# Mutating a helical minibinder against a Geodermatophilaceae cupredoxin domain

The surface covered by this binder was made mostly of loops, on a cupredoxin domain-containing protein from Geodermatophilaceae. Phenylalanine and proline side chains offered nonpolar contact, next to threonines, asparagines and exposed backbone available for hydrogen bonding. An 81-residue minibinder lay across this patch, mainly using its second and third helices.

Target sequence: MRRWRRGRGAAVAGVALLAVTAGCGGQQPGAARSSASRSVTVEADGTQVIALGETDQYRFTPEEPHVHPGPVRIDFRNTSTTNTHSLAFKPGGPTAEIPFVNPGEKKSIKFDIQTPGEYRFFCTFHESLGQRGVLVVDPS

Starting binder sequence: DLVEDLRRTVRELVELALSSDDPAEVRAAFARGYPRAVAATRRMTDEQMPEVKRLFRLYQEARDGFERGRIAEFAEAYRAQ

Backbone model:
Amino acid sequence: MRRWRRGRGAAVAGVALLAVTAGCGGQQPGAARSSASRSVTVEADGTQVIALGETDQYRFTPEEPHVHPGPVRIDFRNTSTTNTHSLAFKPGGPTAEIPFVNPGEKKSIKFDIQTPGEYRFFCTFHESLGQRGVLVVDPS
Amino acid sequence: DLVEDLRRTVRELVELALSSDDPAEVRAAFARGYPRAVAATRRMTDEQMPEVKRLFRLYQEARDGFERGRIAEFAEAYRAQ
Repeated sequence: MRRWRRGRGAAVAGVALLAVTAGCGGQQPGAARSSASRSVTVEADGTQVIALGETDQYRFTPEEPHVHPGPVRIDFRNTSTTNTHSLAFKPGGPTAEIPFVNPGEKKSIKFDIQTPGEYRFFCTFHESLGQRGVLVVDPS
Repeated sequence: DLVEDLRRTVRELVELALSSDDPAEVRAAFARGYPRAVAATRRMTDEQMPEVKRLFRLYQEARDGFERGRIAEFAEAYRAQ
């Protein structure tokens, strides 16, 4: 039985501007990033492909994918058993969306992004439960 | 009518969740309703998609509200629409 060892609860939630562990279940304080960079691959034509997933904990995986300016495709696979998800960006981001991804489905969207910055995305059904992420477009 | 069938399903589930004192009955009813809601997302026309999306959101919010013990708050908001 693992002893609760984290002595940094609330302070971790204070990670500055962008990156904060939201205190959602399953998210570790201080582990602001997962190994999410491995979920982005680049095809021969330059398309940056994000392998996006969801668990039954209302969390995208990865939560903070990184790309550079250029073409992007998001391949979203829903591995939950009882939830339908979606994928949309906040205003100012891509207009492409996936309105429904039912259990066991995989859906894709493509778009170009030329301006570096942070582009917030979310599930239109479960944003209030913490199902959000940030597409980080790094400078070239 | 696919949209009207889904609307009726959501209404009936909300009404059951408010009237039943048996949580397992309510949970089972939502589970039976889910395949119908999914089927709507697969059979809808482009013209129907905005309303199907709205009703599907209401379905999932009702289920979440029931599971979280907040169905009465959801039902008030639902009826105001």

All structures and binding effects described here were predicted by computation, and none is an experimental finding. Each step made one mutation in the working design, meaning the best binder up to that point, and was compared with it.

## Step 1: p.Arg63Ser

Arg63, on the binder's third helix, hydrogen-bonded to the target's Asn83 and the backbone of Thr82. Shortening it to serine caused a large predicted loss, so arginine stayed. The variant could not be placed reliably on the target. Serine can form hydrogen bonds too, but it probably lacked the reach to meet this loop.

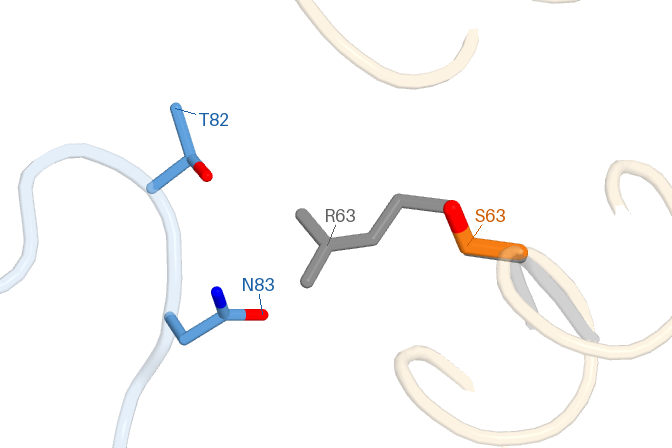
Close-up of p.Arg63Ser overlaid on the earlier pose, with the old side chain gray, the new one orange and target Thr82 and Asn83 blue. In every panel, a dashed line is a polar contact in that particular model; a bond that most other predictions lack is treated as absent in the text.

## Step 2: p.Phe56Pro

The binder's Phe56, also on the third helix, rested against target Thr84, Phe100 and Phe125. Proline brought a large predicted loss and was discarded. No dependable binding arrangement emerged. Proline removes the aromatic ring and interrupts a helix's backbone hydrogen bonding, and either effect could have been responsible.

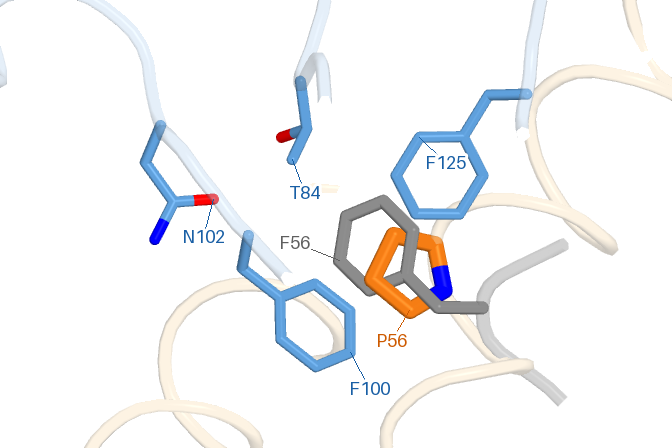
The p.Phe56Pro variant overlaid on the earlier pose, near target Thr84, Phe100 and Phe125.

## Step 3: p.Gln60Tyr

One helical turn along, binder Gln60 hydrogen-bonded to the backbone of target Thr84 and touched Phe125. Tyrosine gave a predicted gain and entered the working design. It preserved those interactions and also reached target His126. The ring likely covered more of this aromatic surface while still offering a polar tip to the loop.

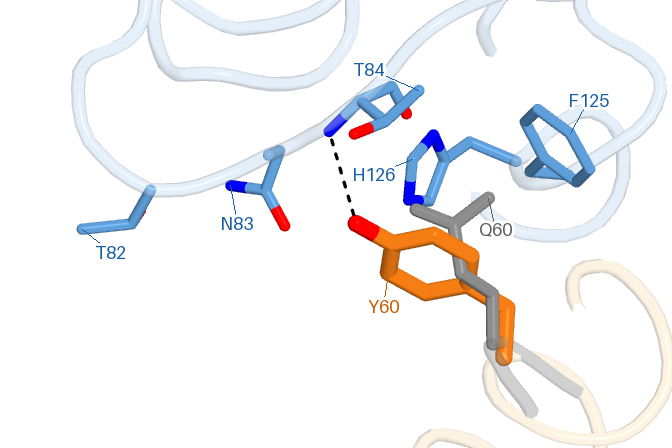
The p.Gln60Tyr site beside target Thr84, Phe125 and His126, with the old binder overlaid on the new pose.

## Step 4: p.Phe56Tyr

This mutation added a hydroxyl to the binder ring lying against target Thr84, Phe100 and Phe125. The result was a predicted loss, and phenylalanine was retained. Tyrosine touched the same residues, so the contacts alone did not explain the difference. Possibly the hydroxyl was partly shielded from water without finding a hydrogen-bond partner.

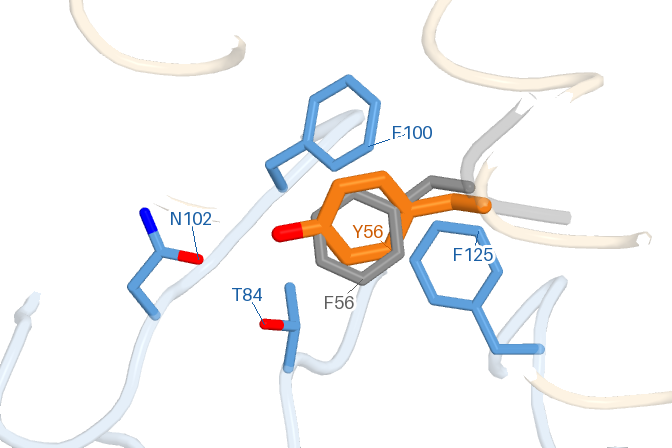
The p.Phe56Tyr mutation among target Thr84, Phe100, Asn102 and Phe125.

## Step 5: p.Phe56Asn

Here asparagine replaced the binder's Phe56, the neighbor of target Thr84, Phe100 and Phe125. The predicted loss was large, and the mutation was dropped. Asn56 still met both phenylalanines but no longer touched Thr84, which gained a hydrogen bond from binder Tyr60. That bond apparently could not make up for putting a small polar amide where a nonpolar ring had been.

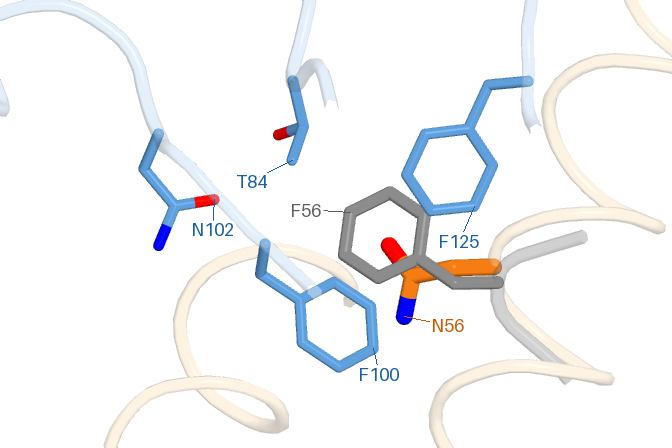
Close-up of p.Phe56Asn with target Thr84, Phe100 and Phe125.

## Step 6: p.Arg57Gln

In the working design, Arg57 of the binder's third helix leaned on target Phe125. Glutamine made essentially no predicted difference and was not adopted. It maintained that contact, while binder Asp64 settled against target Leu129. The positive charge at position 57 seemed to contribute little.

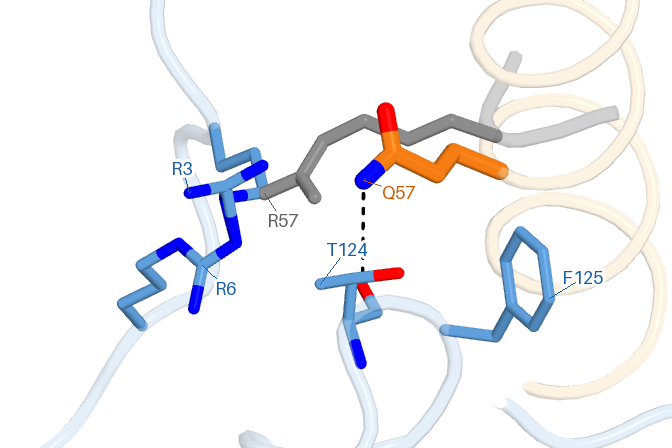
The p.Arg57Gln mutation with target Arg3, Arg6, Thr124 and Phe125.

## Step 7: p.Arg57Ser

The same binder arginine, next to target Phe125, was cut back to serine. The prediction stayed about level, and Arg57 remained. Even serine touched Phe125, suggesting that the useful contact came from atoms close to the helix and required neither length nor charge.

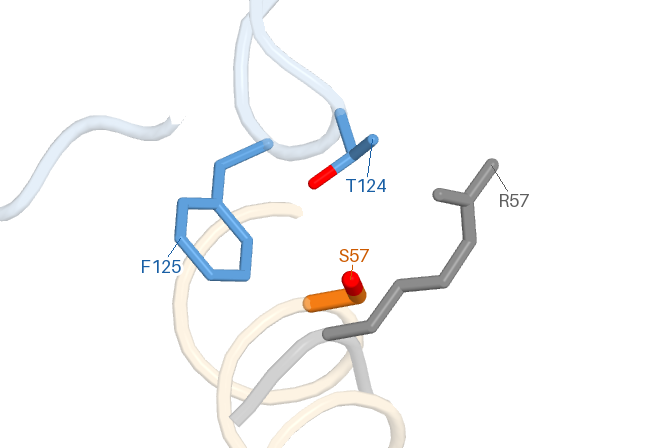
The p.Arg57Ser mutation beside target Thr124 and Phe125.

## Step 8: p.Asp64Ser

Binder Asp64, farther along the third helix, only grazed target His126 and Leu129. Serine produced neither a predicted gain nor a loss and was set aside. It sat against Leu129, while the salt bridge between binder Arg42 and target Glu105 disappeared. These changes may have offset each other, or both may have been minor.

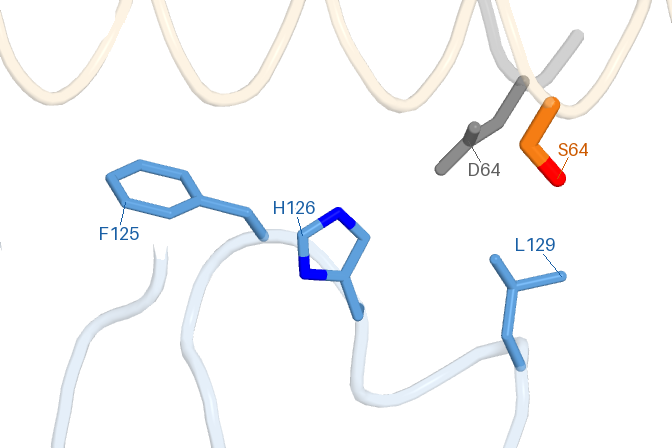
Close-up of p.Asp64Ser with target Phe125, His126 and Leu129.

## Step 9: p.Phe66Trp

Phe66 belonged to the binder's third helix but had no consistent partner on the target. With tryptophan, predicted binding was effectively unchanged, so the working design kept phenylalanine. The larger ring found no lasting contact either, probably because this position lay outside the binding face.

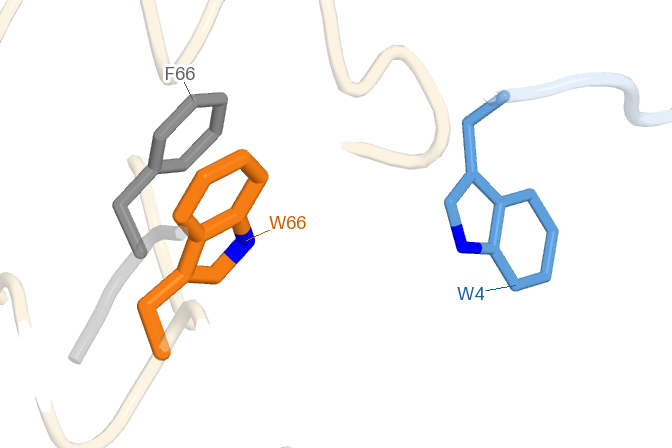
The p.Phe66Trp mutation, shown with target Trp4.

## Step 10: p.Tyr60Thr

The binder's Tyr60 hydrogen-bonded to the backbone of target Thr84 and lay against Phe125 and His126. Threonine came out roughly even in the prediction, and tyrosine stayed. Thr60 retained only the Phe125 contact, but binder Arg63 regained its hydrogen bond to the backbone of target Thr82. That may have compensated in this particular design, though the contacts did not settle it.

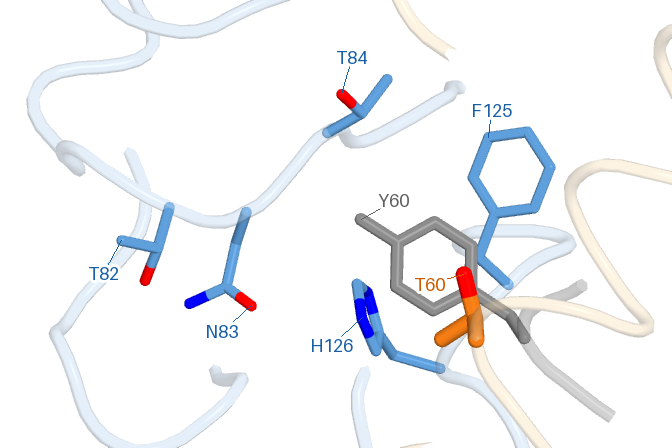
The p.Tyr60Thr mutation near target Thr82, Thr84, Phe125 and His126.

## Step 11: p.Lys53His

Lys53, early in the binder's third helix, formed a salt bridge with target Glu97 and touched Phe100. Histidine delivered a large predicted gain and was carried forward. The binder shifted on the target, and His53 nestled against Pro99, Phe100, Thr124 and Phe125, with a hydrogen bond to Thr124.

A compact ring with polar nitrogens plausibly suited this spot because it could fill the space between nonpolar groups and also engage the threonine. Giving up the salt bridge may have cost little, since water competes strongly with exposed ion pairs.

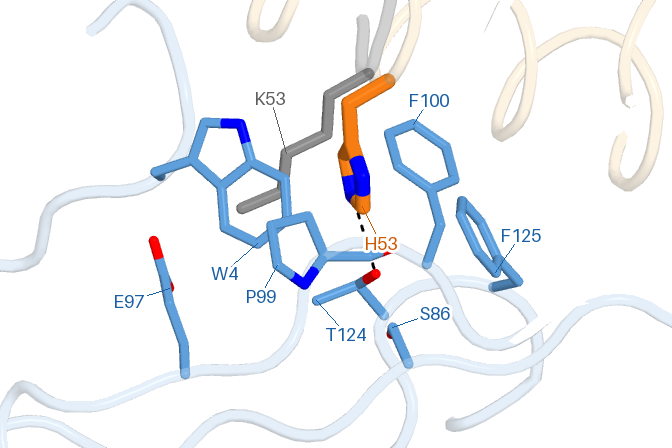
Close-up of p.Lys53His with target Glu97, Pro99, Phe100, Thr124 and Phe125.

## Step 12: p.Phe56Lys

With His53 now in place, binder Phe56 still contacted target Thr84, Phe100 and Phe125. Changing it to lysine led to a large predicted loss, and the variant was rejected. Its position on the target was uncertain. A flexible, charged chain was presumably a poor substitute for a flat ring between phenylalanines.

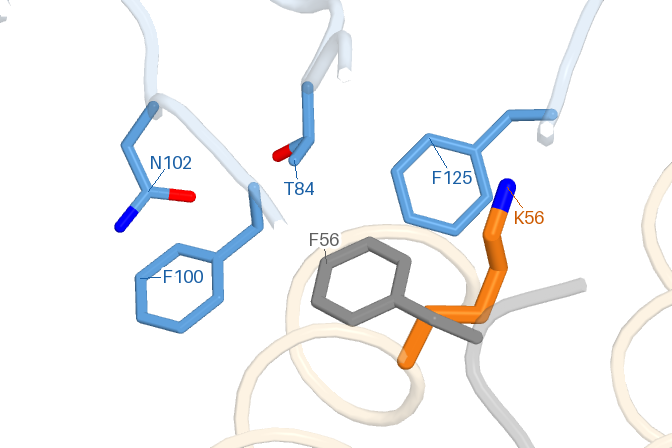
The p.Phe56Lys mutation amid target Thr84, Phe100 and Phe125.

## Step 13: p.Pro50Leu

Pro50 sat near the start of the binder's third helix and touched target Met1. A large predicted loss followed its replacement by leucine, so proline was kept. Leu50 contacted target Pro99 and Phe100, but with the binder in a different pose. Proline may have helped shape the start of the helix, or leucine may have drawn the binder into a poorer arrangement. Either way, new nonpolar contacts did not guarantee a better design.

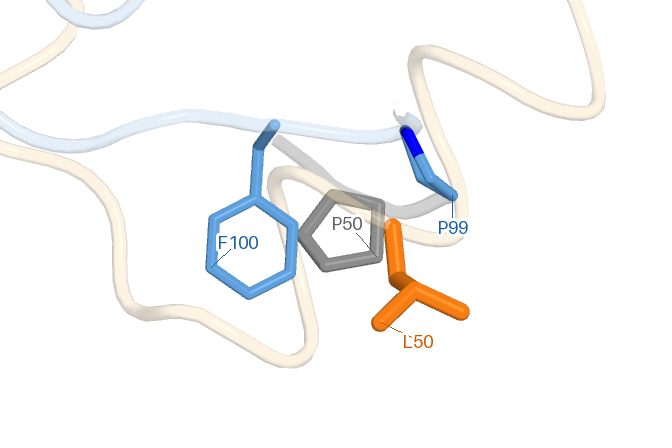
The p.Pro50Leu site near target Pro99 and Phe100, with the old binder overlaid on the new pose.

## Step 14: p.Val38Lys

On the binder's second helix, Val38 rested against target Asn102. Lysine was not kept, as it incurred a large predicted loss. No trustworthy placement was found for the variant. Although asparagine is polar, the space beside it may have been too tight for a long, charged side chain.

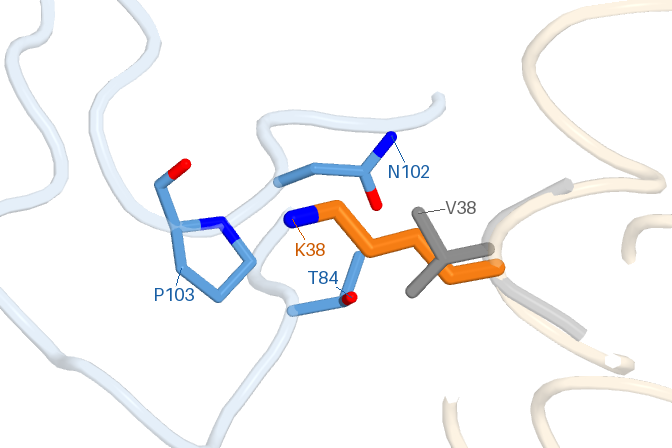
The p.Val38Lys variant overlaid on the earlier pose, beside target Thr84, Asn102 and Pro103.

## Step 15: p.Tyr60Thr with His53 present

Binder Tyr60 still hydrogen-bonded to the backbone of target Thr84 and touched Phe125 and His126. This time threonine caused a large predicted loss, and tyrosine again stayed. The variant had no well-defined pose.

The only sequence difference from step 10 was histidine at binder position 53. The shifted pose that came with it may have depended more heavily on the tyrosine. A mutation that looked harmless in one background was therefore not necessarily harmless in another.

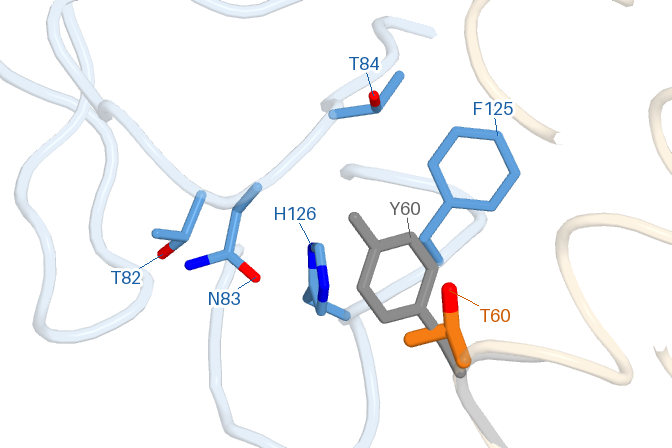
The p.Tyr60Thr variant overlaid on the earlier pose, near target Thr84, Phe125 and His126.

## Step 16: p.Asp64Asn

The binder's Asp64 now made only a glancing contact with target Leu129. Asparagine yielded a predicted gain and joined the working design. Asn64 lay against Leu129 and hydrogen-bonded to the backbone of target Phe125, although binder Arg63 lost a hydrogen bond to target Tyr58.

Unlike aspartate, asparagine can donate a side-chain hydrogen bond to a backbone carbonyl, which likely helped. Serine had also removed the charge and touched Leu129, without benefit. That pointed toward the new bond, with the caveat that serine was tried before His53 arrived.

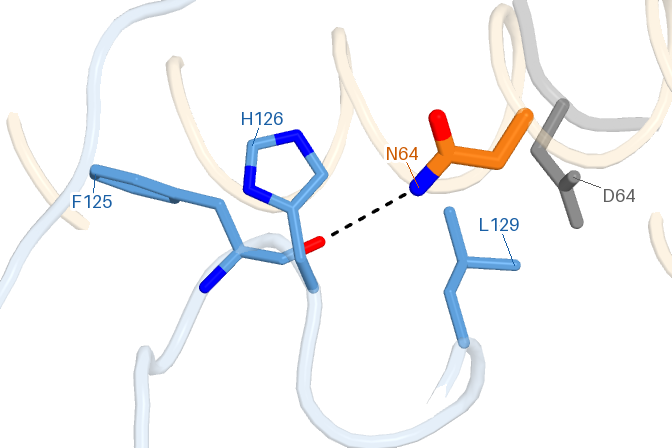
Close-up of p.Asp64Asn with target Phe125, His126 and Leu129.

## Step 17: p.Phe56Asp

Aspartate took the place of binder Phe56, still seated against target Thr84, Phe100 and Phe125. The outcome was a large predicted loss, leaving the working design as it was. The variant could not be positioned with confidence. A short carboxylate probably left space unfilled while forcing a charge into largely nonpolar surroundings.

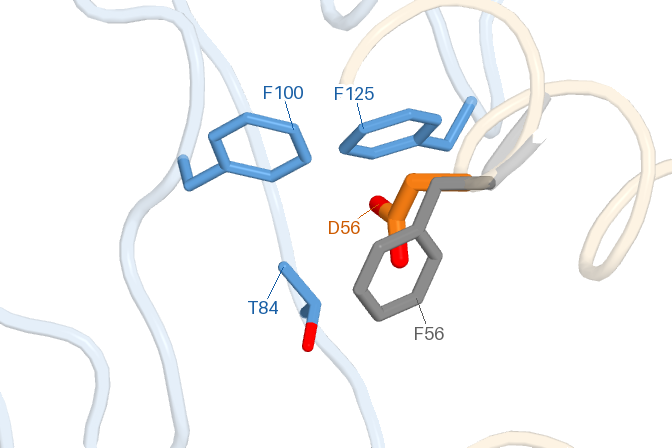
The p.Phe56Asp variant overlaid on the earlier pose, with target Thr84, Phe100 and Phe125.

## Step 18: p.His53Ile

Binder His53 touched target Pro99, Phe100, Thr124 and Phe125 and hydrogen-bonded to Thr124. Isoleucine resulted in a large predicted loss, so histidine remained. Ile53 reached only Pro99 and Phe100, and binder Met49 lost its own contacts with those residues. Nonpolar bulk alone apparently could not reproduce histidine's link to the Thr124 and Phe125 loop.

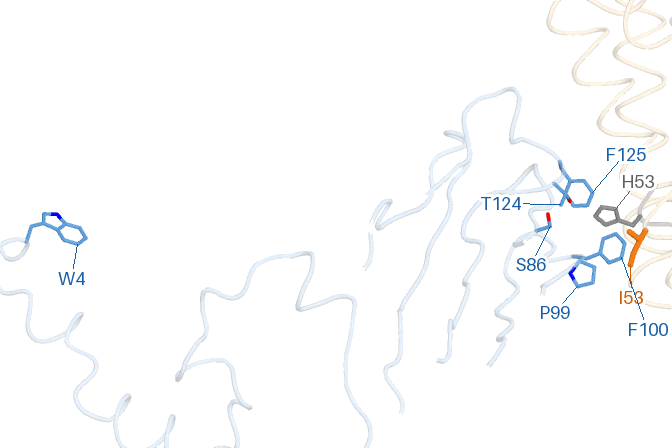
The p.His53Ile mutation among target Pro99, Phe100, Thr124 and Phe125.

## The resulting design

The best design came from step 16 and carried p.Lys53His, p.Gln60Tyr and p.Asp64Asn, all on the third helix. It showed a large predicted gain over the starting binder, and its interface was modelled with confidence.

Final binder sequence: DLVEDLRRTVRELVELALSSDDPAEVRAAFARGYPRAVAATRRMTDEQMPEVHRLFRLYYEARNGFERGRIAEFAEAYRAQ

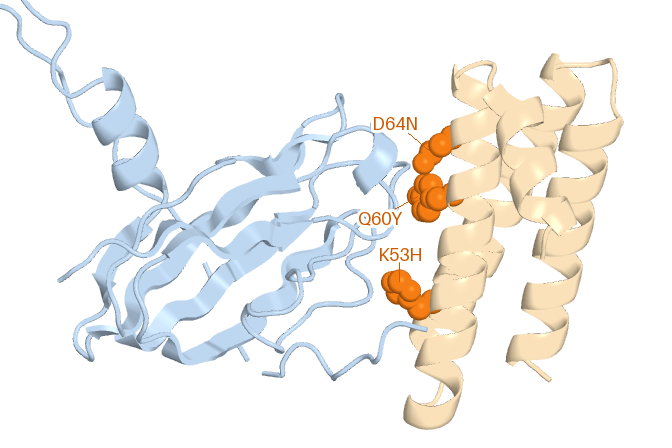
The whole final complex, with the target pale blue, the binder pale orange and the side chains that differ from the start as orange spheres.

## What this target wants from a binder

The predictions favored a row of rings along the binder's third helix, facing the target's Phe100 and Phe125 region. Position 56 preferred phenylalanine, with even tyrosine falling short. Position 53 favored histidine, which combined close packing with a hydrogen bond to target Thr124. Position 60 favored tyrosine, spanning the target's Thr84 backbone, Phe125 and His126, especially once His53 was present.

Farther along, the predictions favored polar groups with suitable reach: binder Arg63 for target Thr82 and Asn83, and binder Asn64 for the Phe125 backbone. On the second helix, compact Val38 fared better than lysine. Binder Tyr34, Thr41 and Arg42 engaged target Thr84, Asn102 and Glu105, respectively, but were never mutated, so their importance remained untested. Binder positions 57 and 66 tolerated the substitutions tried.

The changes to avoid, according to these predictions, were proline or polar and charged side chains at binder position 56, lysine at 38, leucine at 50, isoleucine at 53, serine at 63, and threonine at 60 alongside His53.